# How does an antibody Fv fit an HxlR-type helix-turn-helix protein?

The starting design is an antibody Fv modelled against several helices and a connecting loop of its target, an HTH hxlR-type domain-containing protein. The light chain supplies most of the interface, while the heavy chain rests its second binding loop, CDR-H2, on a nonpolar patch.

Target sequence: MDRGNAFDPDCPTRVVLDRIGDKWTVLVIGALEDGPLRFTEVRTRIGGVAPKVLTQTLRAMERDGLLTRTVHAQVPPRVDYELTALGTSLTAPIAMLTDWAESHLTQILASREGYDAALDAR

Starting design: VH: EVQLVQSGAEVKKPGSSVKVSCKASGGSFSSDQFSWVRQAPGQGLEWMGGILPEFDSPNYAQKFQGRVTITADESTSTAYMELSSLRSEDTAVYYCARKEKDEENGYRYIQSWGQGTLVTVSS VL: NFMLTQPHSVSESPGKTVTISCTRSSGSIVGGSVYWYQQRPGSAPTTVIYRDDYRASGVPDRFSGSIDSSSNSASLTISGLKTEDEADYYCQSKDILSRYPVFGGGTKLTVL

A model of the two together, with the target as the first chain:
């Protein structure tokens, strides 16, 4: 696949960017960065996610090729979620973005406070 | 198997700087994650910082921010850690550590540690 | 950030079982990954456990890791103790997506 143009509204690149910009997608990638986990383990590591939301996120990620879902034949059945090579390629960029956000949190929060104060004065 | 070979022991005066090298063999250097960990005599392990060579993206523990510089040279497969404004409490063994990218399973754990580099800071 | 507290030392006889605790001071231990390292005297550390309870390659199955969310702690358990297990053991944890791991203070295991 050749490079797309994210500034073209019809470009499929925007669909991909929307996926990886999703909070729950980012958190699932983080939860799986050290290898495969079961659904409940992913949910526990992320915290604060409803099962329906996590299920929808995992299905979307599977559809996009970011992870695989493997059912192991045993009693009870064991289901593992694991990043693909494509999904794994996102762990470093996402960790760098998280680091950027955490490093600038004070500045961002100060800006938000100023904005909110200006809105209240309107 | 991947080996990490560090530069030799150094004796430094307070106020000076030290730069420790960590040469990696085997594996793909650029996609791996490198960390620097030190251990003062009789003390525990202390994480100093790391680097993502592919992105030239270092990060540092707050305690060392402003004194430590971590770099990577992909052409020589070598990571570096430089600590400036040395004090006697910086006397320690300095380790590099490597998390290899496993194409199938991502980054799991540190697979390789260097042999350690003793840095002694004395007048 | 948070601290990880380990007992300073533990001891037990060959063939017995020992458990080394690692208690997290703030934030949930479940919201991150826990690693355990073994360091024999004069040697670099090696990884024993990653992601709470997975053994690194070549680590005997008598080593196991666990998490206790109610006490906000992790544990390393070594069964069938051997004299070669005498070493310092460090836990390490980081939050999900964090690039800033934290080491515990270390535990000296003596095998009598």
């Amino acid at each position: 696949m050749d490079r797309g143009n994210a500034f073209d509204p019809d470009c499929p690149t925007r669909v991909v960017l929307d996926r990886i910009g999703d909070k729950w997608t980012v958190l699932v990638i983080g939860a799986l960065e050290d290898g495969p986990l079961r659904f409940t383990e992913v949910r526990t590591r992320i915290g604060g996610v409803a099962p329906k939301v996590l299920t929808q996120t995992l299905r979307a990620m599977e559809r996009d090729g970011l992870l695989t879902r493997t059912v192991h034949a045993q009693v009870p059945p064991r289901v593992d979620y694991e990043l693909t090579a494509l999904g794994t390629s996102l762990t470093a960029p996402i960790a760098m973005l998280t680091d950027w956000a955490e490093s600038h949190l004070t500045q961002i929060l100060a800006s938000r406070e100023g904005y909110d104060a200006a809105l209240d004065a309107r | 198997e991947v080996q990490l070979v560090q530069s030799g022991a150094e004796v430094k005066k307070p106020g000076s700087s030290v730069k420790v090298s960590c040469k990696a063999s085997g594996g793909s250097f650029s996609s791996d994650q490198f960390s620097w960990v030190r251990q003062a005599p009789g003390q525990g392990l202390e994480w100093m910082g790391g680097i993502l060579p592919e992105f030239d993206s270092p990060n540092y523990a707050q305690k060392f921010q402003g004194r430590v510089t971590i770099t990577a040279d992909e052409s020589t497969s070598t990571a570096y850690m430089e600590l400036s404004s040395l004090r006697s409490e910086d006397t320690a063994v300095y380790y590099c550590a490597r998390k290899e990218k496993d194409e199938e399973n991502g980054y799991r754990y540190i697979q390789s540690w260097g042999q350690g580099t003793l840095v002694t800071v004395s007048s | 950030n948070f601290m990880l507290t380990q007992p300073h030392s533990v001891s037990e006889s060959p063939g017995k079982t020992v458990t080394i605790s690692c208690t997290r001071s703030s934030g949930s231990i479940v919201g991150g990954s826990v690693y355990w390292y073994q360091q024999r005297p004069g040697s670099a550390p090696t990884t024993v456990i990653y992601r709470d309870d997975y053994r690194a390659s070549g680590v005997p199955d008598r080593f196991s890791g666990s998490i206790d969310s109610s006490s906000n702690s992790a544990s390393l358990t070594i069964s069938g103790l051997k004299t070669e297990d005498e070493a310092d053991y460090y836990c390490q944890s980081k939050d999900i997506l964090s690039r800033y791991p934290v080491f515990g203070g270390g535990t000296k295991l003596t095998v009598l």

Binder residues carry H: for the heavy chain or L: for the light chain, and target residues have no prefix. Numbering is sequential along each chain and follows no antibody scheme. All structures and effects here are computed predictions, without experimental confirmation.

At the start, CDR-L1 and CDR-L2 gather around the target's Asp34 and Arg45. CDR-L3 reaches Gly30, Glu33 and the helix bearing Asp99, and CDR-H2 covers Met96.

## CDR-L1 and CDR-H2, facing Arg45 and Met96

How would L:Ser33Pro change the binder's engagement with the target? It strengthens predicted engagement. The serine hydrogen-bonds to Asp34 and Arg45, whereas proline gives up those bonds and rests against Asp34. Nearby, L:Arg51 trades a hydrogen bond to the Gly35 backbone for contact with Pro36, and its positive charge no longer sits close to Arg45. Proline restricts the backbone, so a steadier loop and less repulsion may outweigh the lost bonds. This variant becomes the working design.

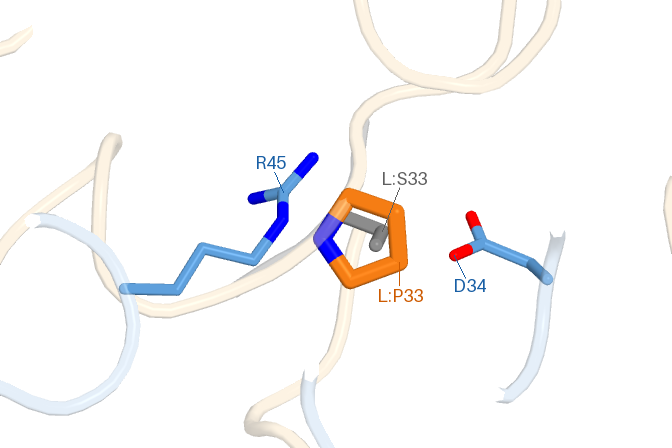
L:Ser33Pro beside Asp34 and Arg45, with the old side chain in gray, the new one in orange and target residues in blue. Here and below, any dashes link polar atoms that lie close in one sampled model; the text counts only contacts that most of the models share.

Assuming the H:Leu52Ile variant were built, would it beat the working design at binding the target? Probably not; it is predicted to fall far short. Leucine lies against Ala92 and Met96, but with isoleucine the binder cannot be placed reliably. Both residues are hydrophobic and equal in size, which suggests a problem of shape: isoleucine branches closer to the backbone and may crowd the loop. Leucine stays.

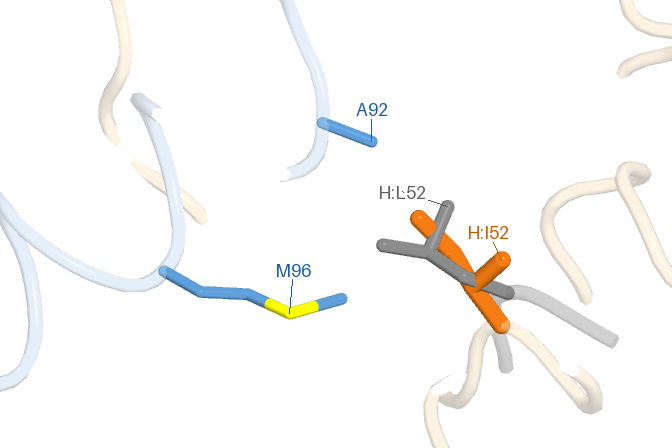
H:Leu52Ile with the target's Ala92 and Met96.

Is binding gained or reduced with L:Gly32Gln? Reduced, according to the prediction. Glycine hydrogen-bonds to Arg45 through its backbone, while glutamine only grazes that residue. Its neighbors also let go, L:Val30 of Thr44 and L:Pro33 of Asp34. The loop may need glycine's small size or backbone freedom to lie close to the target, and the working design keeps it.

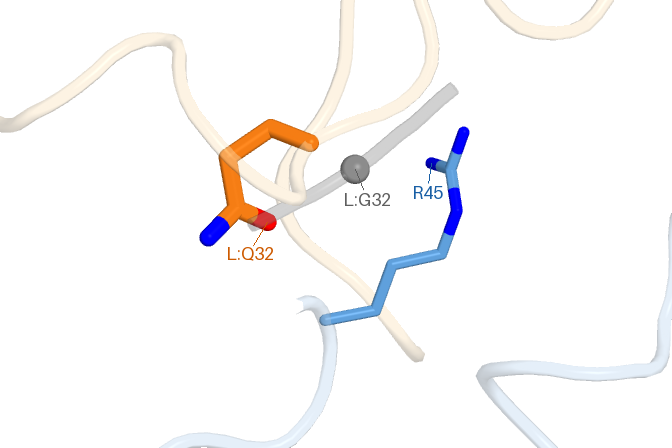
L:Gly32Gln with the target's Arg45.

## The heavy chain beside Thr88 and Met96

Does H:Lys101Leu make a better binder, a worse binder or an equivalent one? About equivalent, as modelled. Lysine leans on Thr88, and leucine finds no lasting partner. Contacts around the target's Asp34 loop rearrange, with H:Arg108 gaining a backbone hydrogen bond to Asp34 as L:Arg51 loses one and pairs with Glu41. These gains and losses may cancel, and the mutation is not carried forward.

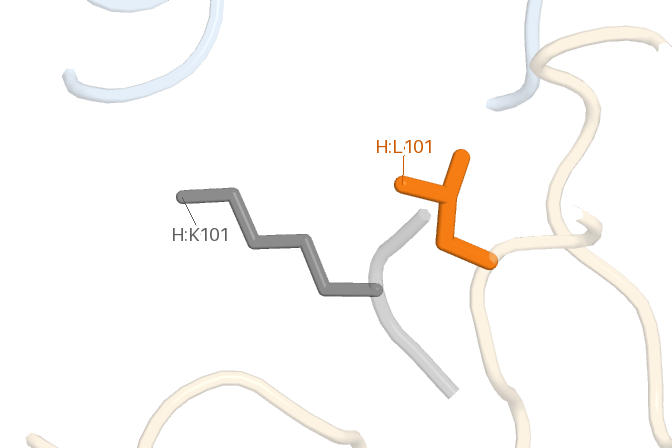
H:Lys101Leu, with the old binder laid onto the new pose.

Does H:Ser57Thr leave the target bound more firmly than the working design does? No, the expected hold is less firm. Either side chain touches Met96, but in the variant H:Leu52 loses its own contact with that methionine, and H:Tyr107 loses a backbone hydrogen bond to Glu33. Threonine's extra methyl group may nudge the heavy chain out of a close fit. Serine is retained.

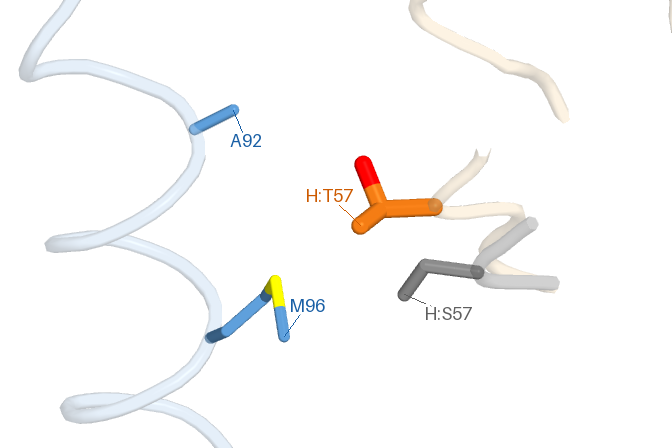
H:Ser57Thr near the target's Ala92 and Met96.

## CDR-L1 at Thr44 and Arg45, with the heavy-chain loops

How would H:Ser57Met, H:Glu103Leu and L:Gly32Glu together change engagement? They weaken predicted engagement greatly. In the working design, H:Ser57 touches Met96, H:Glu103 skims Ala85 and L:Gly32 bonds to Arg45. The variant has no dependable pose from which to read new contacts. Losing the glycine is a plausible contributor, given the glutamine result, but the three effects cannot be separated. None of the mutations is kept.

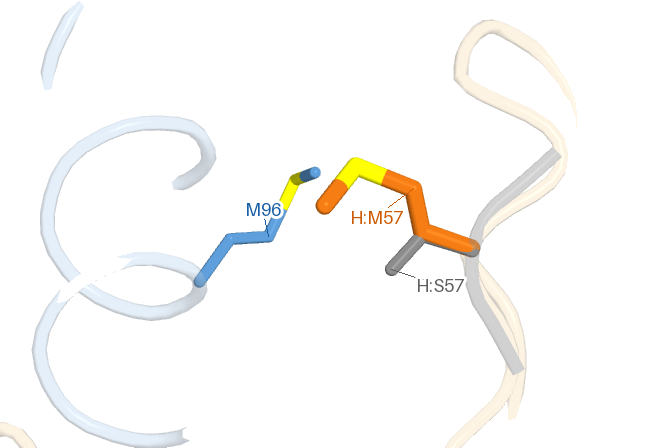
H:Ser57Met beside Met96, with the variant laid onto the earlier design's pose.

If the L:Gly32Asp variant were built, would it outperform the working design? Probably not; its computed binding falls far short. An acidic side chain near Arg45 might seem to offer a salt bridge, yet the glycine's backbone bond gives way to a complex with no trustworthy arrangement. As with glutamine, the likely difficulty is fitting a side chain into this turn, even one of complementary charge. Glycine remains.

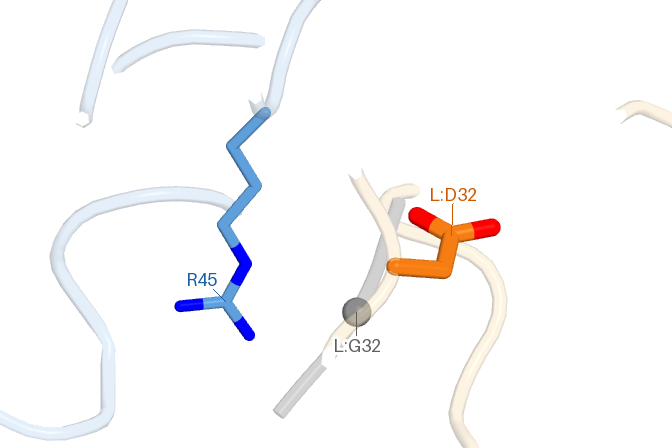
L:Gly32Asp with the target's Arg45.

Is binding gained or reduced with L:Val30Ile? Predicted binding is reduced. Valine and isoleucine both sit against Thr44, and L:Arg51 even regains its hydrogen bond to the Gly35 backbone. The contacts do not explain the decline, and the smaller valine stays.

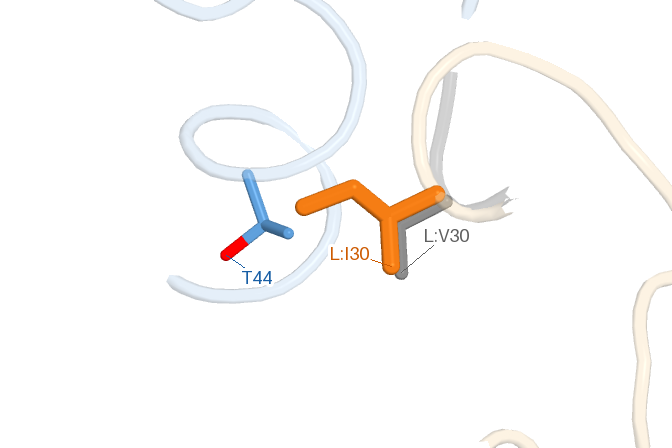
L:Val30Ile next to the target's Thr44.

Taken together, do H:Phe55Asn, H:Glu103Lys and L:Gly31Arg give a better, worse or equivalent binder? A far worse one, in the prediction. The phenylalanine covers Ala92, Pro93 and Met96, while H:Glu103 and L:Gly31 only brush Ala85 and Arg45, respectively. After the mutations, the binder's placement is uncertain. Asparagine offers less nonpolar surface, and the new arginine could repel Arg45, but neither explanation is tested alone. The working design is unchanged.

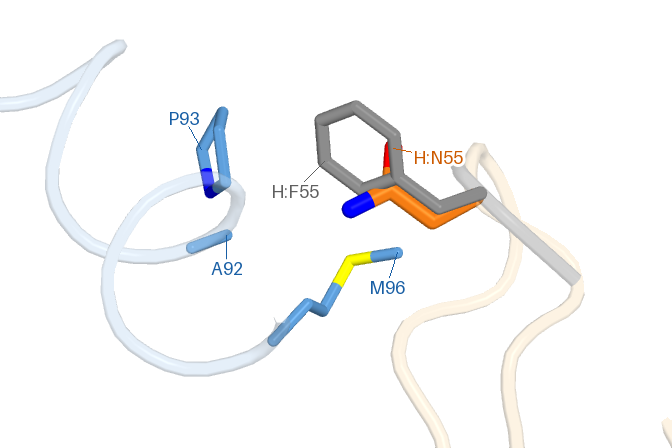
H:Phe55Asn with Ala92, Pro93 and Met96, the variant superimposed on the earlier design's pose.

## CDR-H3 and CDR-L3, from Thr88 to Glu102

Would H:Lys101Ala leave the target more firmly bound? No, it is expected to be held about as firmly. Alanine gives up the lysine's contact with Thr88. The H:Tyr107 bond to Glu33 and the L:Arg99 contact with Met96 also disappear. Since leucine is tolerated too, the lysine seems to contribute little in this pose, though it stays in the working design.

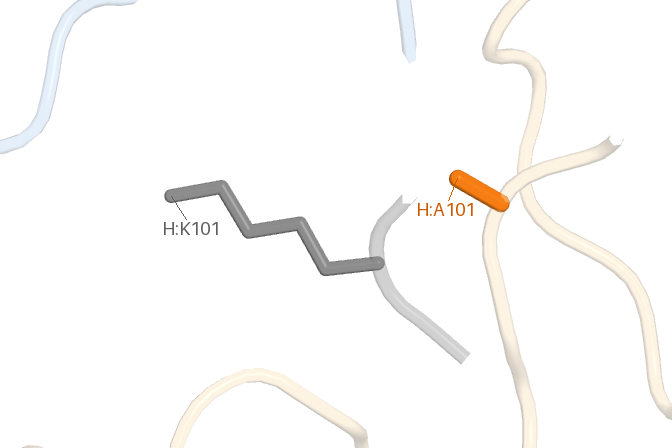
H:Lys101Ala, with the old binder superimposed on the new pose.

How would L:Gly31Ser, L:Ser98Thr and L:Tyr100Arg change engagement? Together they strengthen it in the model. L:Tyr100 touches and hydrogen-bonds to Asp99, whereas arginine forms salt bridges with Asp99 and Glu102. L:Thr98 comes just within reach of Glu102, where serine has no steady partner, and L:Ser31 grazes Arg45 much as glycine does.

The pose also shifts. H:Phe55 moves from Ala92 and Pro93 to Thr88 and Ser89, H:Leu52 leaves Met96, and H:Lys101 gains a salt bridge with Glu82. Matching arginine to an acidic patch is an appealing explanation, but the gain belongs to the set. All three mutations enter the working design.

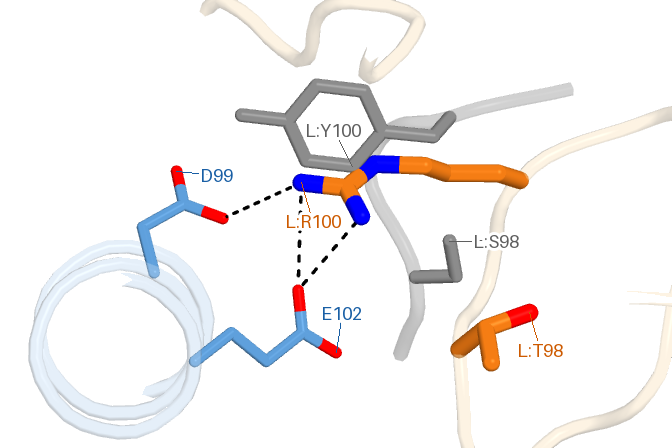
L:Tyr100Arg and L:Ser98Thr with the target's Asp99 and Glu102.

## CDR-L2, away from direct contact

Assuming the L:Ala56Pro variant were built, would it beat the working design? Most likely yes, on the computed evidence. Neither alanine nor proline makes sustained contact with the target, and the only added contact is on the other chain, between H:Phe55 and Ala85. Proline may stiffen its stretch of backbone, but the contacts offer no direct explanation. The mutation is carried forward.

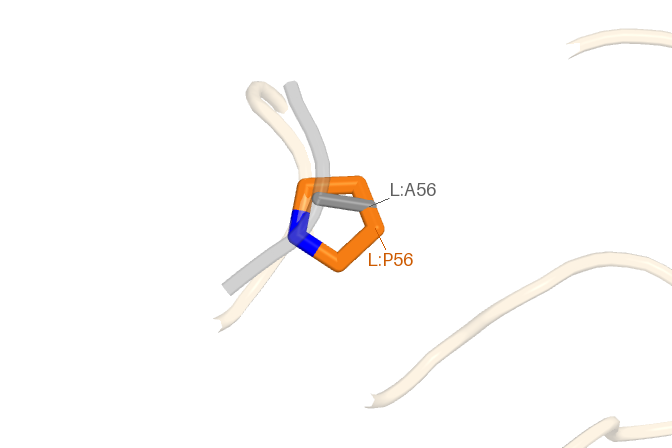
A close view of L:Ala56Pro.

## Around Glu33, Asp34 and Arg45

Is binding gained or reduced with L:Val30Ser, L:Lys94His and L:Thr98His? It is predicted to be sharply reduced. L:Ser30 keeps the backbone bond that valine now makes to Arg45 but loses the packing against Thr44. L:Lys94 forms salt bridges with Glu33 and Asp34, which the shorter, mostly neutral histidine hardly reaches. L:His98 gains a hydrogen bond to Glu102, while L:Arg100 loses its salt bridge there. Weaker charge pairing probably contributes, although no mutation is isolated. The set is dropped.

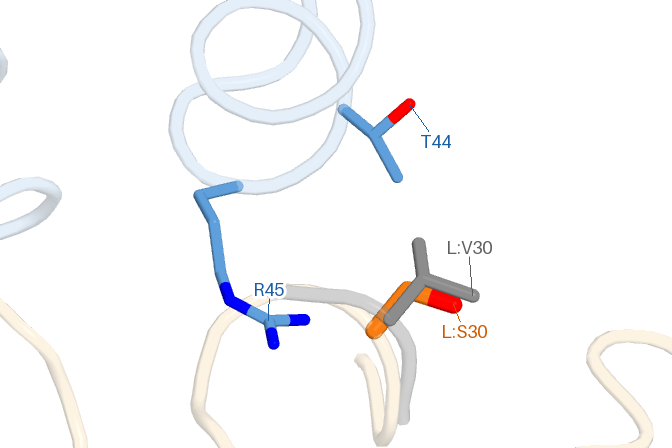
L:Val30Ser with the target's Thr44 and Arg45.

Is a binder with H:Leu52Gln, H:Glu54Asp and L:Gly32Arg better, worse or equivalent? Far worse, as computed. The heavy-chain contacts involved are already faint: H:Leu52 skims Thr88 and Thr91, glutamine skims only Thr88, and shortening H:Glu54 ends its light touch on Ala85. L:Arg32 replaces the glycine's backbone bond with glancing contacts to Gly30, Ala31 and Arg45, and L:Ile96 comes off Gly30 and Ala31. Crowding by arginine would fit the other L:Gly32 variants, though the heavy-chain mutations may share the cost. None is kept.

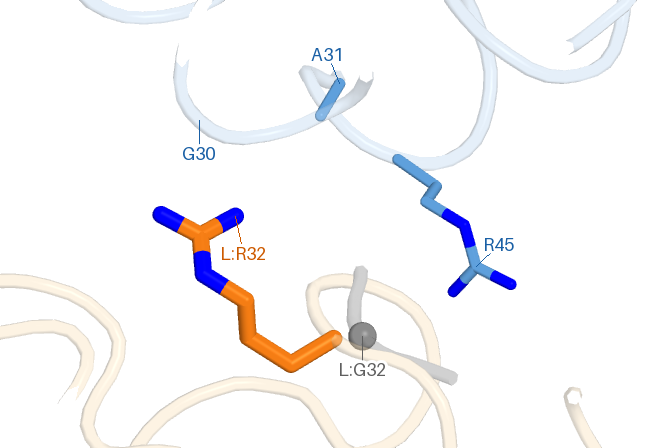
L:Gly32Arg with the target's Gly30, Ala31 and Arg45.

## The whole interface

The best design overall carries L:Gly31Ser, L:Ser33Pro, L:Ala56Pro, L:Ser98Thr and L:Tyr100Arg. It is predicted to bind far better than the starting design, with moderate confidence in the modelled interface.

Final design: VH: EVQLVQSGAEVKKPGSSVKVSCKASGGSFSSDQFSWVRQAPGQGLEWMGGILPEFDSPNYAQKFQGRVTITADESTSTAYMELSSLRSEDTAVYYCARKEKDEENGYRYIQSWGQGTLVTVSS VL: NFMLTQPHSVSESPGKTVTISCTRSSGSIVSGPVYWYQQRPGSAPTTVIYRDDYRPSGVPDRFSGSIDSSSNSASLTISGLKTEDEADYYCQSKDILTRRPVFGGGTKLTVL

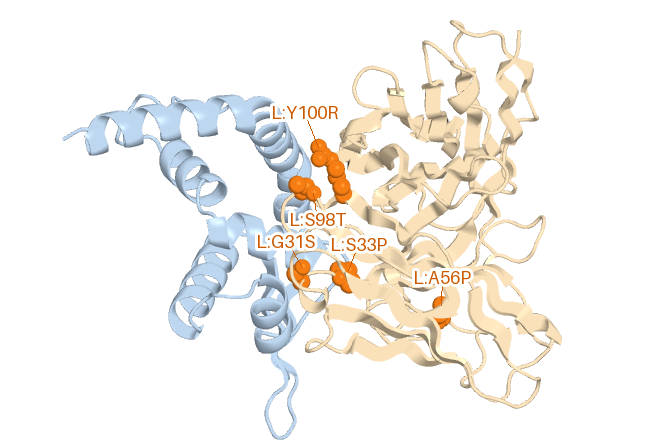
The final complex, with the target in pale blue, the binder in pale orange and side chains that differ from the start as orange spheres.

What does this target want from a binder? The predictions favor long, positive side chains facing its acidic residues: L:Lys94 at Glu33 and Asp34, L:Arg99 at Glu33, H:Lys99 at Asp34, and L:Arg100 at Asp99 and Glu102. L:Arg51 pairs with Glu41 and H:Lys101 with Glu82, although that lysine is replaceable in the earlier pose. L:Tyr35, H:Tyr107 and H:Arg108 also enclose Asp34.

Around Arg45, they favor an acidic partner at L:Asp52 and a close-fitting CDR-L1, with backbone hydrogen bonds from L:Val30 and L:Gly32 and packing from L:Pro33. Nonpolar contact comes from L:Val30 on Thr44, L:Ile96 on Gly30 and Ala31, L:Leu97 on Thr98, and H:Phe55 on Ala85, Thr88 and Ser89. L:Pro56 is favored without any steady target contact.

The predictions argue most consistently against replacing L:Gly32, since every variant that does so fares worse. They also disfavor extra bulk at L:Val30 and branching near the backbone at H:Leu52 or H:Ser57, at least in the earlier pose. Variants lacking H:Phe55 or L:Lys94 fare badly too, though those results come only from combined mutations.